A methionine near the end of a helix sits in the middle of the site considered here, on the ArnR1-like winged helix-turn-helix domain-containing protein from Metallosphaera. The binder is a nanobody. Every structure and binding outcome below is a prediction, with no laboratory measurement behind it.

Target sequence: MTTKRRGKLEIYLDILSICAMGGKKTEIMYRANLSYDLLNKYLNDLEQNGFIVTTGNLRCLTDKGQRLLDLLVKRENVRKEVEDLEFRISMMTSRAGSLKEIEISKIN

Starting nanobody: QLQLVESGGGLVQAGGSMRLSCAASRNINNQSMGWHRQAPGKQRELVAKIDDGDIWMADSVKGRFTISRDNTKNTVYLQMNSLKVEDTAVYYCAALGLLPIYIYWGQGTQVTVSS

This is the structural model for those sequences.
């Protein structure tokens, strides 16, 4: 089972990214893959803290919400860089050892 | 990775027209696409979006701007008519990716409306 639960900041990134384009509640629920209860919890939190506002039926970013989104995007980009480095290090420390042992055995 | 490149900006007199283009590096048929603008010292604001067949326009541009999509060219357009000095801004193309959810931005194109 490889399903990793998203942390709070990852869910914020998802919701705020949708809200950057103006999001209906149902669109946010479907696209961010959130249950009704979780969606309501997160939308209430984001609205109470001033990151989104509701205009008609759309949830839209405030100025504060846009700044948070920019930070979350930067964080996500750095996380991806770290993940890539960790993968490359893992390949060097595990795969190189295995390949070197196989190559030695084939020589002898 | 989705890359977005805006073009078509420049200087135009008030009352004039201009069309912005946003070329995407891959197919965008099922993507939510939109245009934002940011005037100097102001916050970025959503101007228009197109999602499948649904169009949303900001009140400040309704009746003057039109958003459209050419799926054969992977391009989104913003037709701007009856331009006003207050429309002066850097215009950004945006796309909402689905998996993972991620907002993509172009580099922006300057639109300057002179009186």
């Amino acid at each position: 089972m490889t399903t990793k639960r998203r942390g709070k900041l990852e869910i914020y990134l998802d919701i705020l990214s949708i809200c950057a384009m103006g999001g209906k509640k149902t669109e946010i629920m479907y696209r961010a893959n959130l249950s009704y209860d979780l969606l309501n919890k997160y939308l209430n939190d984001l609205e109470q803290n001033g990151f989104i506002v509701t205009t008609g039926n759309l949830r839209c970013l405030t100025d504060k919400g846009q700044r948070l989104l920019d930070l979350l995007v930067k964080r996500e980009n750095v996380r991806k860089e770290v993940e890539d480095l960790e993968f490359r290090i893992s390949m060097m420390t595990s795969r190189a050892g295995s390949l070197k042992e196989i190559e030695i055995s084939k020589i002898n | 990775q989705l890359q977005l490149v805006e073009s078509g900006g420049g200087l135009v007199q008030a009352g004039g027209s201009m069309r912005l283009s946003c070329a995407a590096s891959r197919n965008i048929n099922n993507q939510s696409m939109g245009w934002h603008r940011q005037a100097p010292g102001k916050q970025r604001e959503l101007v228009a979006k197109i999602d499948d067949g649904d169009i949303w326009m900001a009140d400040s541009v309704k009746g003057r701007f039109t958003i459209s999509r050419d799926n054969t060219k992977n391009t989104v357009y913003l037709q701007m008519n009856s331009l006003k000095v207050e429309d002066t801004a850097v215009y950004y193309c945006a796309a909402l990716g689905l998996l993972p959810i991620y907002i993509y931005w172009g580099q922006g194109t300057q639109v300057t409306v002179s009186s």

Residues are numbered sequentially along each chain, which makes that methionine the target's Met21. The starting nanobody serves as the current lead until a mutant outranks it.

Q: What does K49L, in CDR2, do to the starting design?

A: Predicted affinity falls sharply. The binder's Lys49 lies against the target's Met21 and donates hydrogen bonds to the backbone of Met21 and Gly22. With leucine, no reliable complex emerges. Leucine keeps a hydrocarbon surface but lacks the amino group, so those bonds are the likely loss.

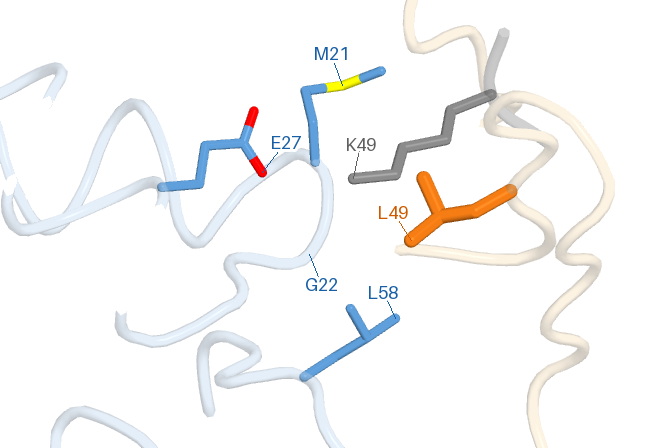
K49L is shown near target Met21 and Gly22, with the old side chain gray, the new one orange and target residues blue. Only one of the repeated predictions is pictured each time, with dashes for its possible hydrogen bonds; the text goes by what most predictions agree on, which may be fewer bonds.

Q: How does the CDR3 mutant L96R fare?

A: It brings a large fall in predicted affinity. The binder's Leu96 rests against target Ser17, Ile18 and Arg31, whereas the mutant cannot be placed with confidence. A long, positive side chain probably fits poorly between a hydrophobic residue and another arginine.

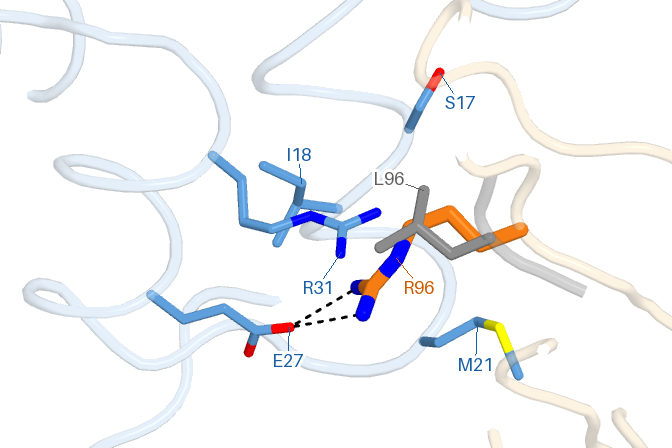
L96R is shown with target Ser17, Ile18, Met21 and Arg31.

Q: What follows from D51G+L96E, changing CDR2 and CDR3 together?

A: Predicted affinity falls steeply, and the binding arrangement is uncertain. Glycine removes the carboxylate of binder Asp51, which forms a salt bridge with target Arg31 despite lying near the like-charged Glu27. Glutamate puts a charge where leucine meets target Ile18. Either change could do harm, and their effects cannot be separated here.

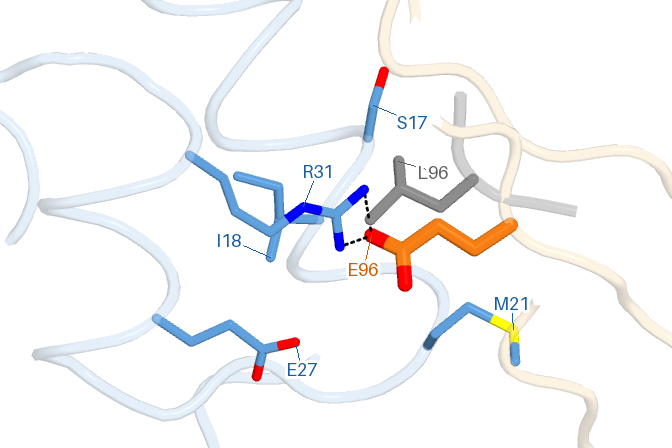
L96E appears beside target Ile18, Met21, Glu27 and Arg31.

Q: What is the effect of S32I, in CDR1?

A: Predicted affinity rises greatly, and this mutant becomes the current lead. Serine and isoleucine both only graze the target's Met21 and Arg31, so the contacts do not explain the gain. A more hydrophobic neighbour may suit the methionine, or the branched side chain may steady the loop.

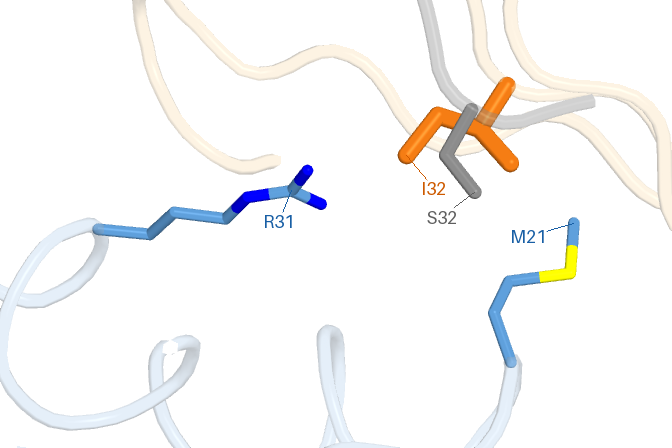
S32I is drawn with target Met21 and Arg31.

Q: With S32I carried forward, how does L96F compare?

A: Predicted affinity falls far below that of the current lead. The binder's Leu96 now nestles against target Ser17, Ile18 and Met21, and phenylalanine yields no dependable pose. Hydrophobicity alone seems insufficient: a broad, rigid ring may not fit the space that leucine fills.

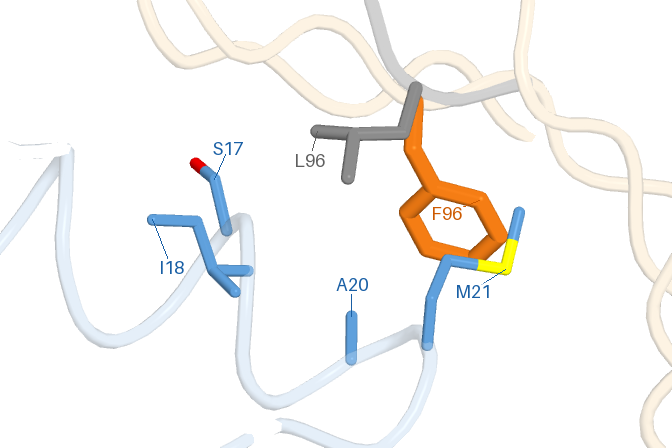
L96F is laid onto the earlier design's pose, beside target Ser17, Ile18, Ala20 and Met21.

Q: And L96P, at the same CDR3 position?

A: The fall in predicted affinity is large. Proline keeps only Met21 of leucine's target partners, and the nanobody shifts. New contacts form, including a salt bridge from binder Lys49 to target Glu27, but the binder's Asp51 and Leu98 lose their hold on target Arg31, and its Ile101 leaves target Asp14. Proline's short reach and constrained backbone plausibly disturb the whole loop.

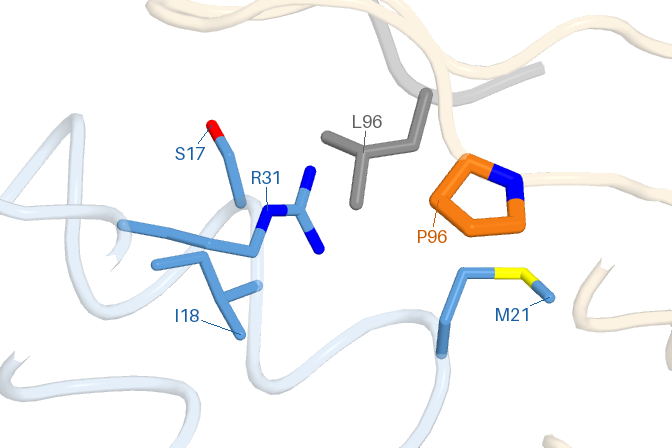
L96P is shown among target Ser17, Ile18, Met21 and Arg31.

Q: Where does I32P+L96K, in CDR1 and CDR3, leave the design?

A: Predicted affinity falls heavily, with no trustworthy model of the complex. Lysine brings charge to leucine's place beside target Ile18 and Met21, while proline replaces the lightly touching binder Ile32 and could bend CDR1. Earlier results at position 96 make lysine a suspect, without isolating it.

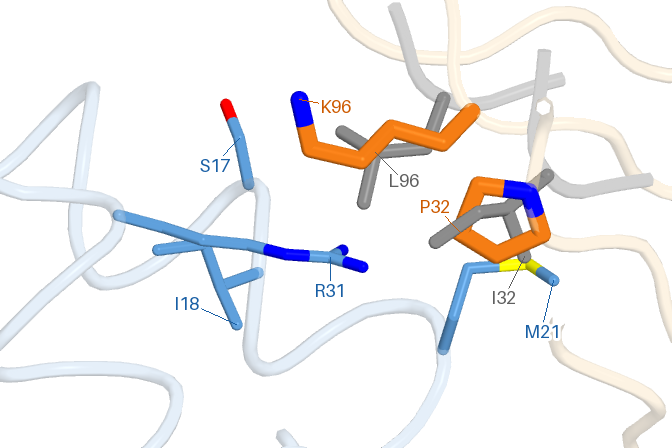
I32P+L96K is drawn with target Ser17, Ile18, Met21 and Arg31.

Q: What happens with I101T, further along CDR3?

A: Predicted affinity falls. The binder's Ile101 touches target Asp14, Ile18 and Ala32. Threonine keeps the first two and hydrogen-bonds to the backbone of target Arg31, but loses Ala32. Nearby, binder Tyr102 gains target Leu13, while binder Ile103 loses target Ala20. The new polar bond apparently does not repay the lost hydrophobic packing.

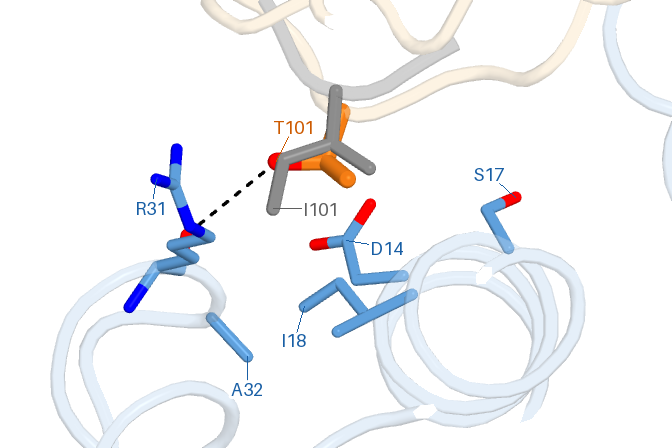
I101T appears with target Asp14, Ile18, Arg31 and Ala32.

Q: How does the neighbouring mutation Y102W perform?

A: Predicted affinity rises, so Y102W joins S32I in the current lead. Tyrosine leans on target Val73 and hydrogen-bonds to Asn77. Tryptophan gives up that bond but spreads across Val73, Glu76 and Asn77. Broader coverage of this target helix seems to be worth more than the hydrogen bond.

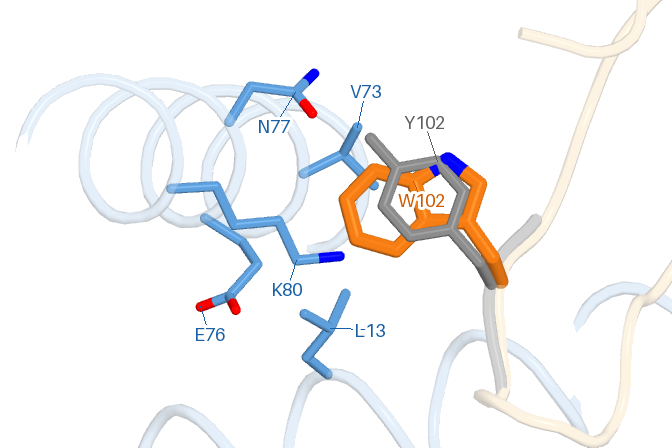
Y102W is shown beside target Val73, Glu76 and Asn77.

Q: What does I101T do with the binder's Trp102 beside it?

A: Here predicted affinity falls sharply. Threonine again bonds to the backbone of target Arg31, but retains only Ile18 of isoleucine's partners. Binder Trp102 trades target Val73 and Asn77 for Leu13, and binder Asp51 loses its salt bridge. Gains elsewhere, such as a hydrogen bond from binder Gln43 to target Asp63, do not compensate. Isoleucine may help position its aromatic neighbour.

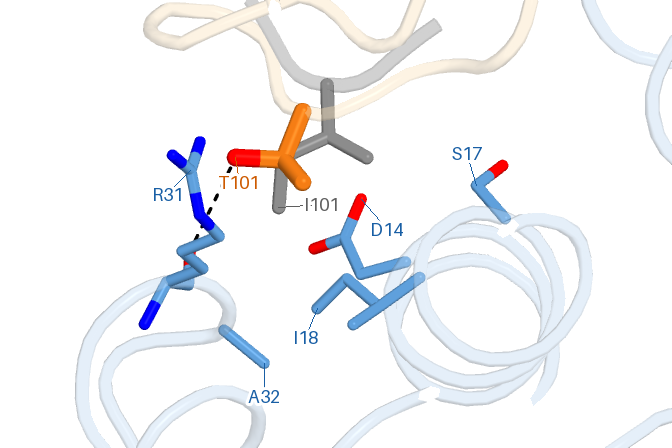
I101T is drawn near target Asp14, Ile18, Arg31 and Ala32.

Q: What comes of I32Y+W56Q, in CDR1 and CDR2?

A: A steep fall in predicted affinity follows, and no convincing pose is found. Tyrosine adds bulk where isoleucine just brushes target Met21 and Arg31, and glutamine removes the ring that rests on target Leu58. Crowding, lost packing or both could be responsible.

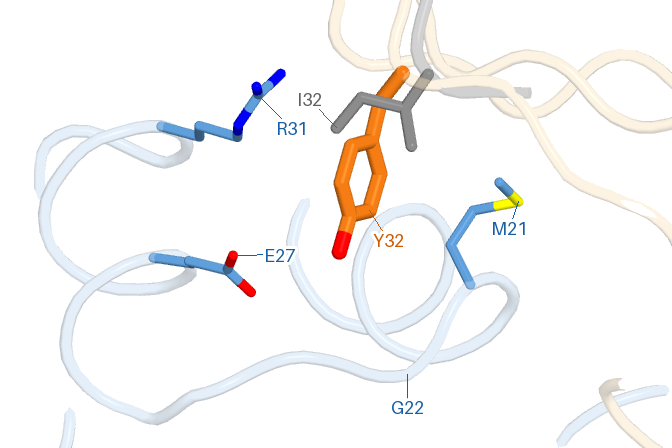
I32Y is shown with target Met21, Gly22, Glu27 and Arg31.

Q: How does the design respond to G34K, in CDR1?

A: Predicted affinity falls a long way. The binder's Gly34 makes only glancing contact with target Met21, and the lysine mutant has no reliable placement. Slight contact need not mean spare room: having no side chain here probably leaves space for the methionine.

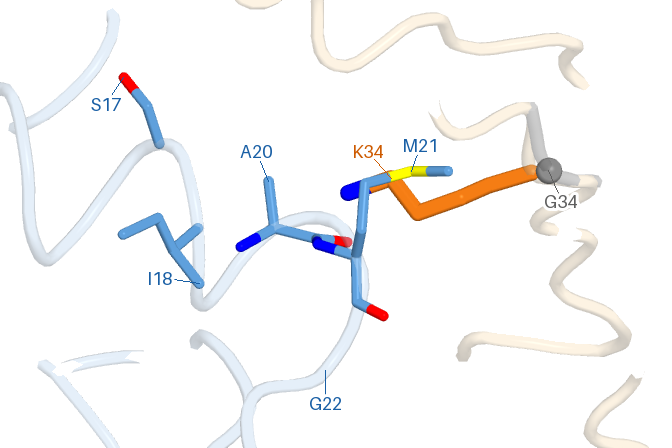
G34K is laid onto the earlier design's pose, near target Ala20, Met21 and Gly22.

Q: What about L98S, in CDR3?

A: This mutation causes a large fall in predicted affinity. The binder's Leu98 lies along target Arg31, while serine finds no lasting partner. The pose moves, parting binder Ile103 from target Ser17 and Leu69, and binder Trp105 from target Ala20. Arginine offers a hydrocarbon stem as well as a charge, and covering it may brace the loop.

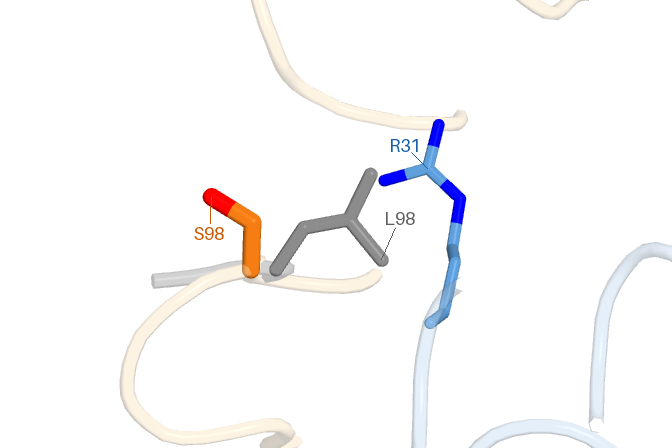
L98S appears next to target Arg31.

Q: How does W56Y, in CDR2, compare with the current lead?

A: Predicted affinity is about the same, and the current lead keeps tryptophan. Both rings rest on target Leu58, which suggests that the smaller aromatic side chain is enough for this strand residue.

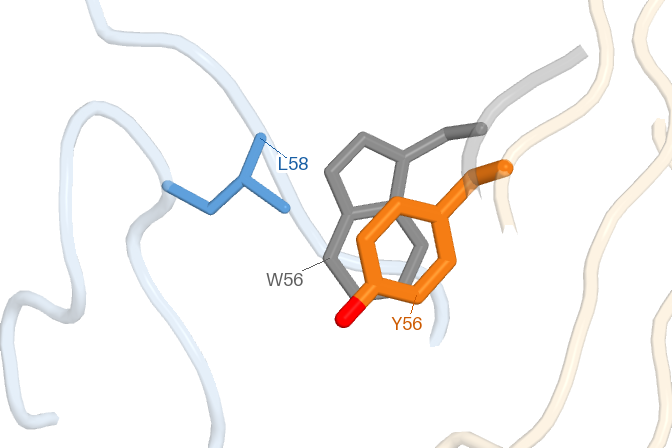
W56Y is drawn beside target Leu58.

Q: What is the result of A94P+G97N, both in CDR3?

A: Predicted affinity rises, and both mutations enter the current lead. Proline touches target Met21 as alanine does, and neither glycine nor asparagine at binder position 97 holds a steady contact. The gains lie elsewhere: binder Ile32 settles onto Met21, and binder Gln43 and Arg44 form hydrogen bonds with target Asp63. A change in loop shape may seat the nanobody better, though neither mutation can be credited alone.

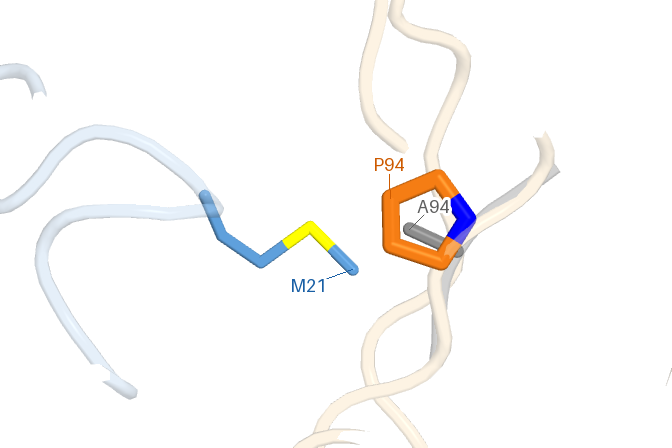
A94P is shown with target Met21.

Q: What does I101H do in this version of CDR3?

A: Predicted affinity falls greatly. Isoleucine's fit against target Asp14, Ile18 and Ala32 gives way to an uncertain complex. Taken with threonine, the flat, polar histidine suggests that this spot prefers a branched hydrocarbon.

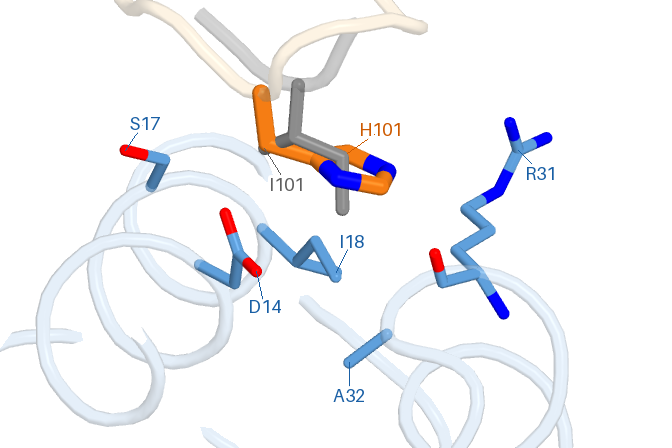
I101H appears among target Asp14, Ile18, Arg31 and Ala32.

Q: How does D52G, in CDR2, turn out?

A: Predicted affinity holds roughly level, and the mutation is not carried forward. Neither aspartate nor glycine keeps a steady contact with the target, consistent with a position that contributes little to the interface.

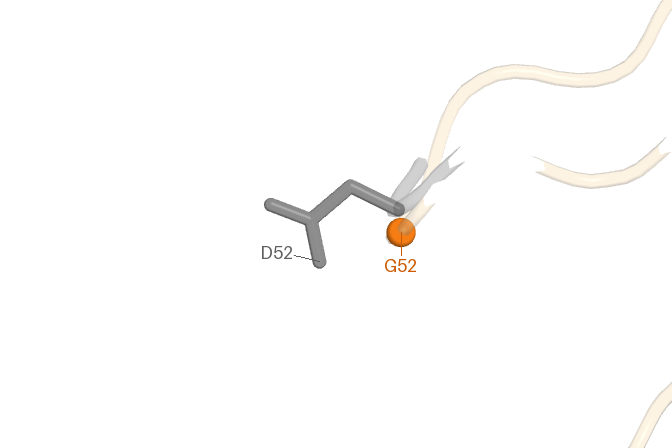
D52G is shown with no target residue close enough to be drawn.

Q: What follows from the adjacent mutation D51Q?

A: There is little change in predicted affinity, so the binder keeps Asp51. Its salt bridge to target Arg31 becomes a hydrogen bond from glutamine. A neutral polar partner appears to serve this arginine about as well as a charged one.

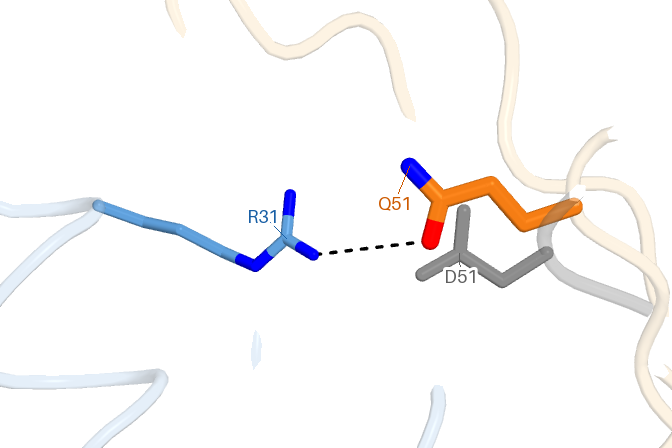
D51Q is drawn next to target Arg31.

Q: How does L96F fare with A94P+G97N around it?

A: Once more, predicted affinity falls sharply. Leucine still sits against target Ser17, Ile18 and Met21, and the phenylalanine mutant again cannot be placed reliably. The surrounding changes do not seem to make room for a ring.

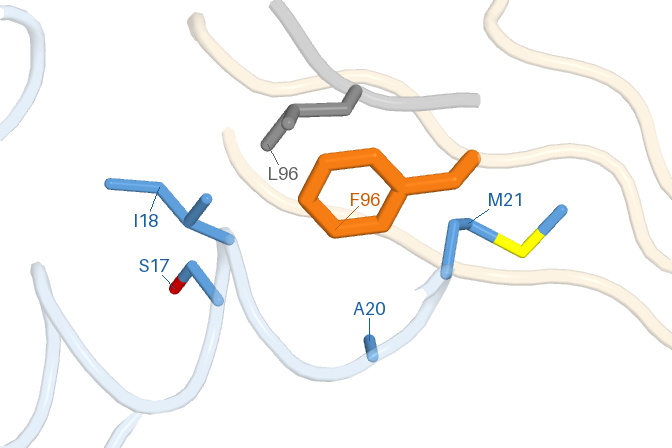
L96F is shown with target Ser17, Ile18, Ala20 and Met21.

The best design overall is S32I+A94P+G97N+Y102W, with a confidently modelled interface and a predicted affinity far above that of the start.

Final sequence: QLQLVESGGGLVQAGGSMRLSCAASRNINNQIMGWHRQAPGKQRELVAKIDDGDIWMADSVKGRFTISRDNTKNTVYLQMNSLKVEDTAVYYCPALNLLPIWIYWGQGTQVTVSS

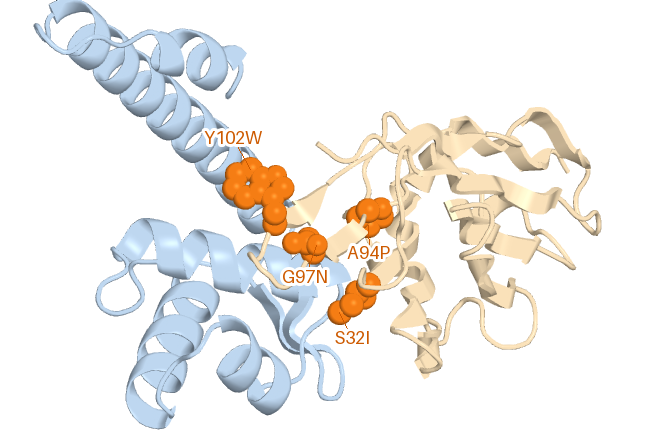
The whole final complex shows the target in pale blue and the binder in pale orange, with side chains that differ from the start as orange spheres.

The predictions favor a binder that closely surrounds the target's Met21. The binder's Ile32, Leu46, Pro94 and Leu96 supply hydrophobic surface, Gly34 seems to leave room, and Lys49 bonds to the neighbouring target backbone. Leucine at 96 outranks every alternative tried, while Pro94 and Asn97 are supported only as a pair.

Around that centre, they favor binder Ile101 against target Ile18 and Ala32, and a broad tryptophan at 102 against the helix bearing target Val73. The target's Arg31 is best met by leucine at 98 and a polar partner, aspartate or glutamine, at 51. Either tryptophan or tyrosine at 56 covers target Leu58, and position 52 tolerates glycine.

The changes predicted to cost affinity, and so the ones to avoid, are charge, an aromatic ring or proline at binder position 96, polar replacements at 98 or 101, a long side chain at 34, and loss of the hydrogen-bonding tip at 49.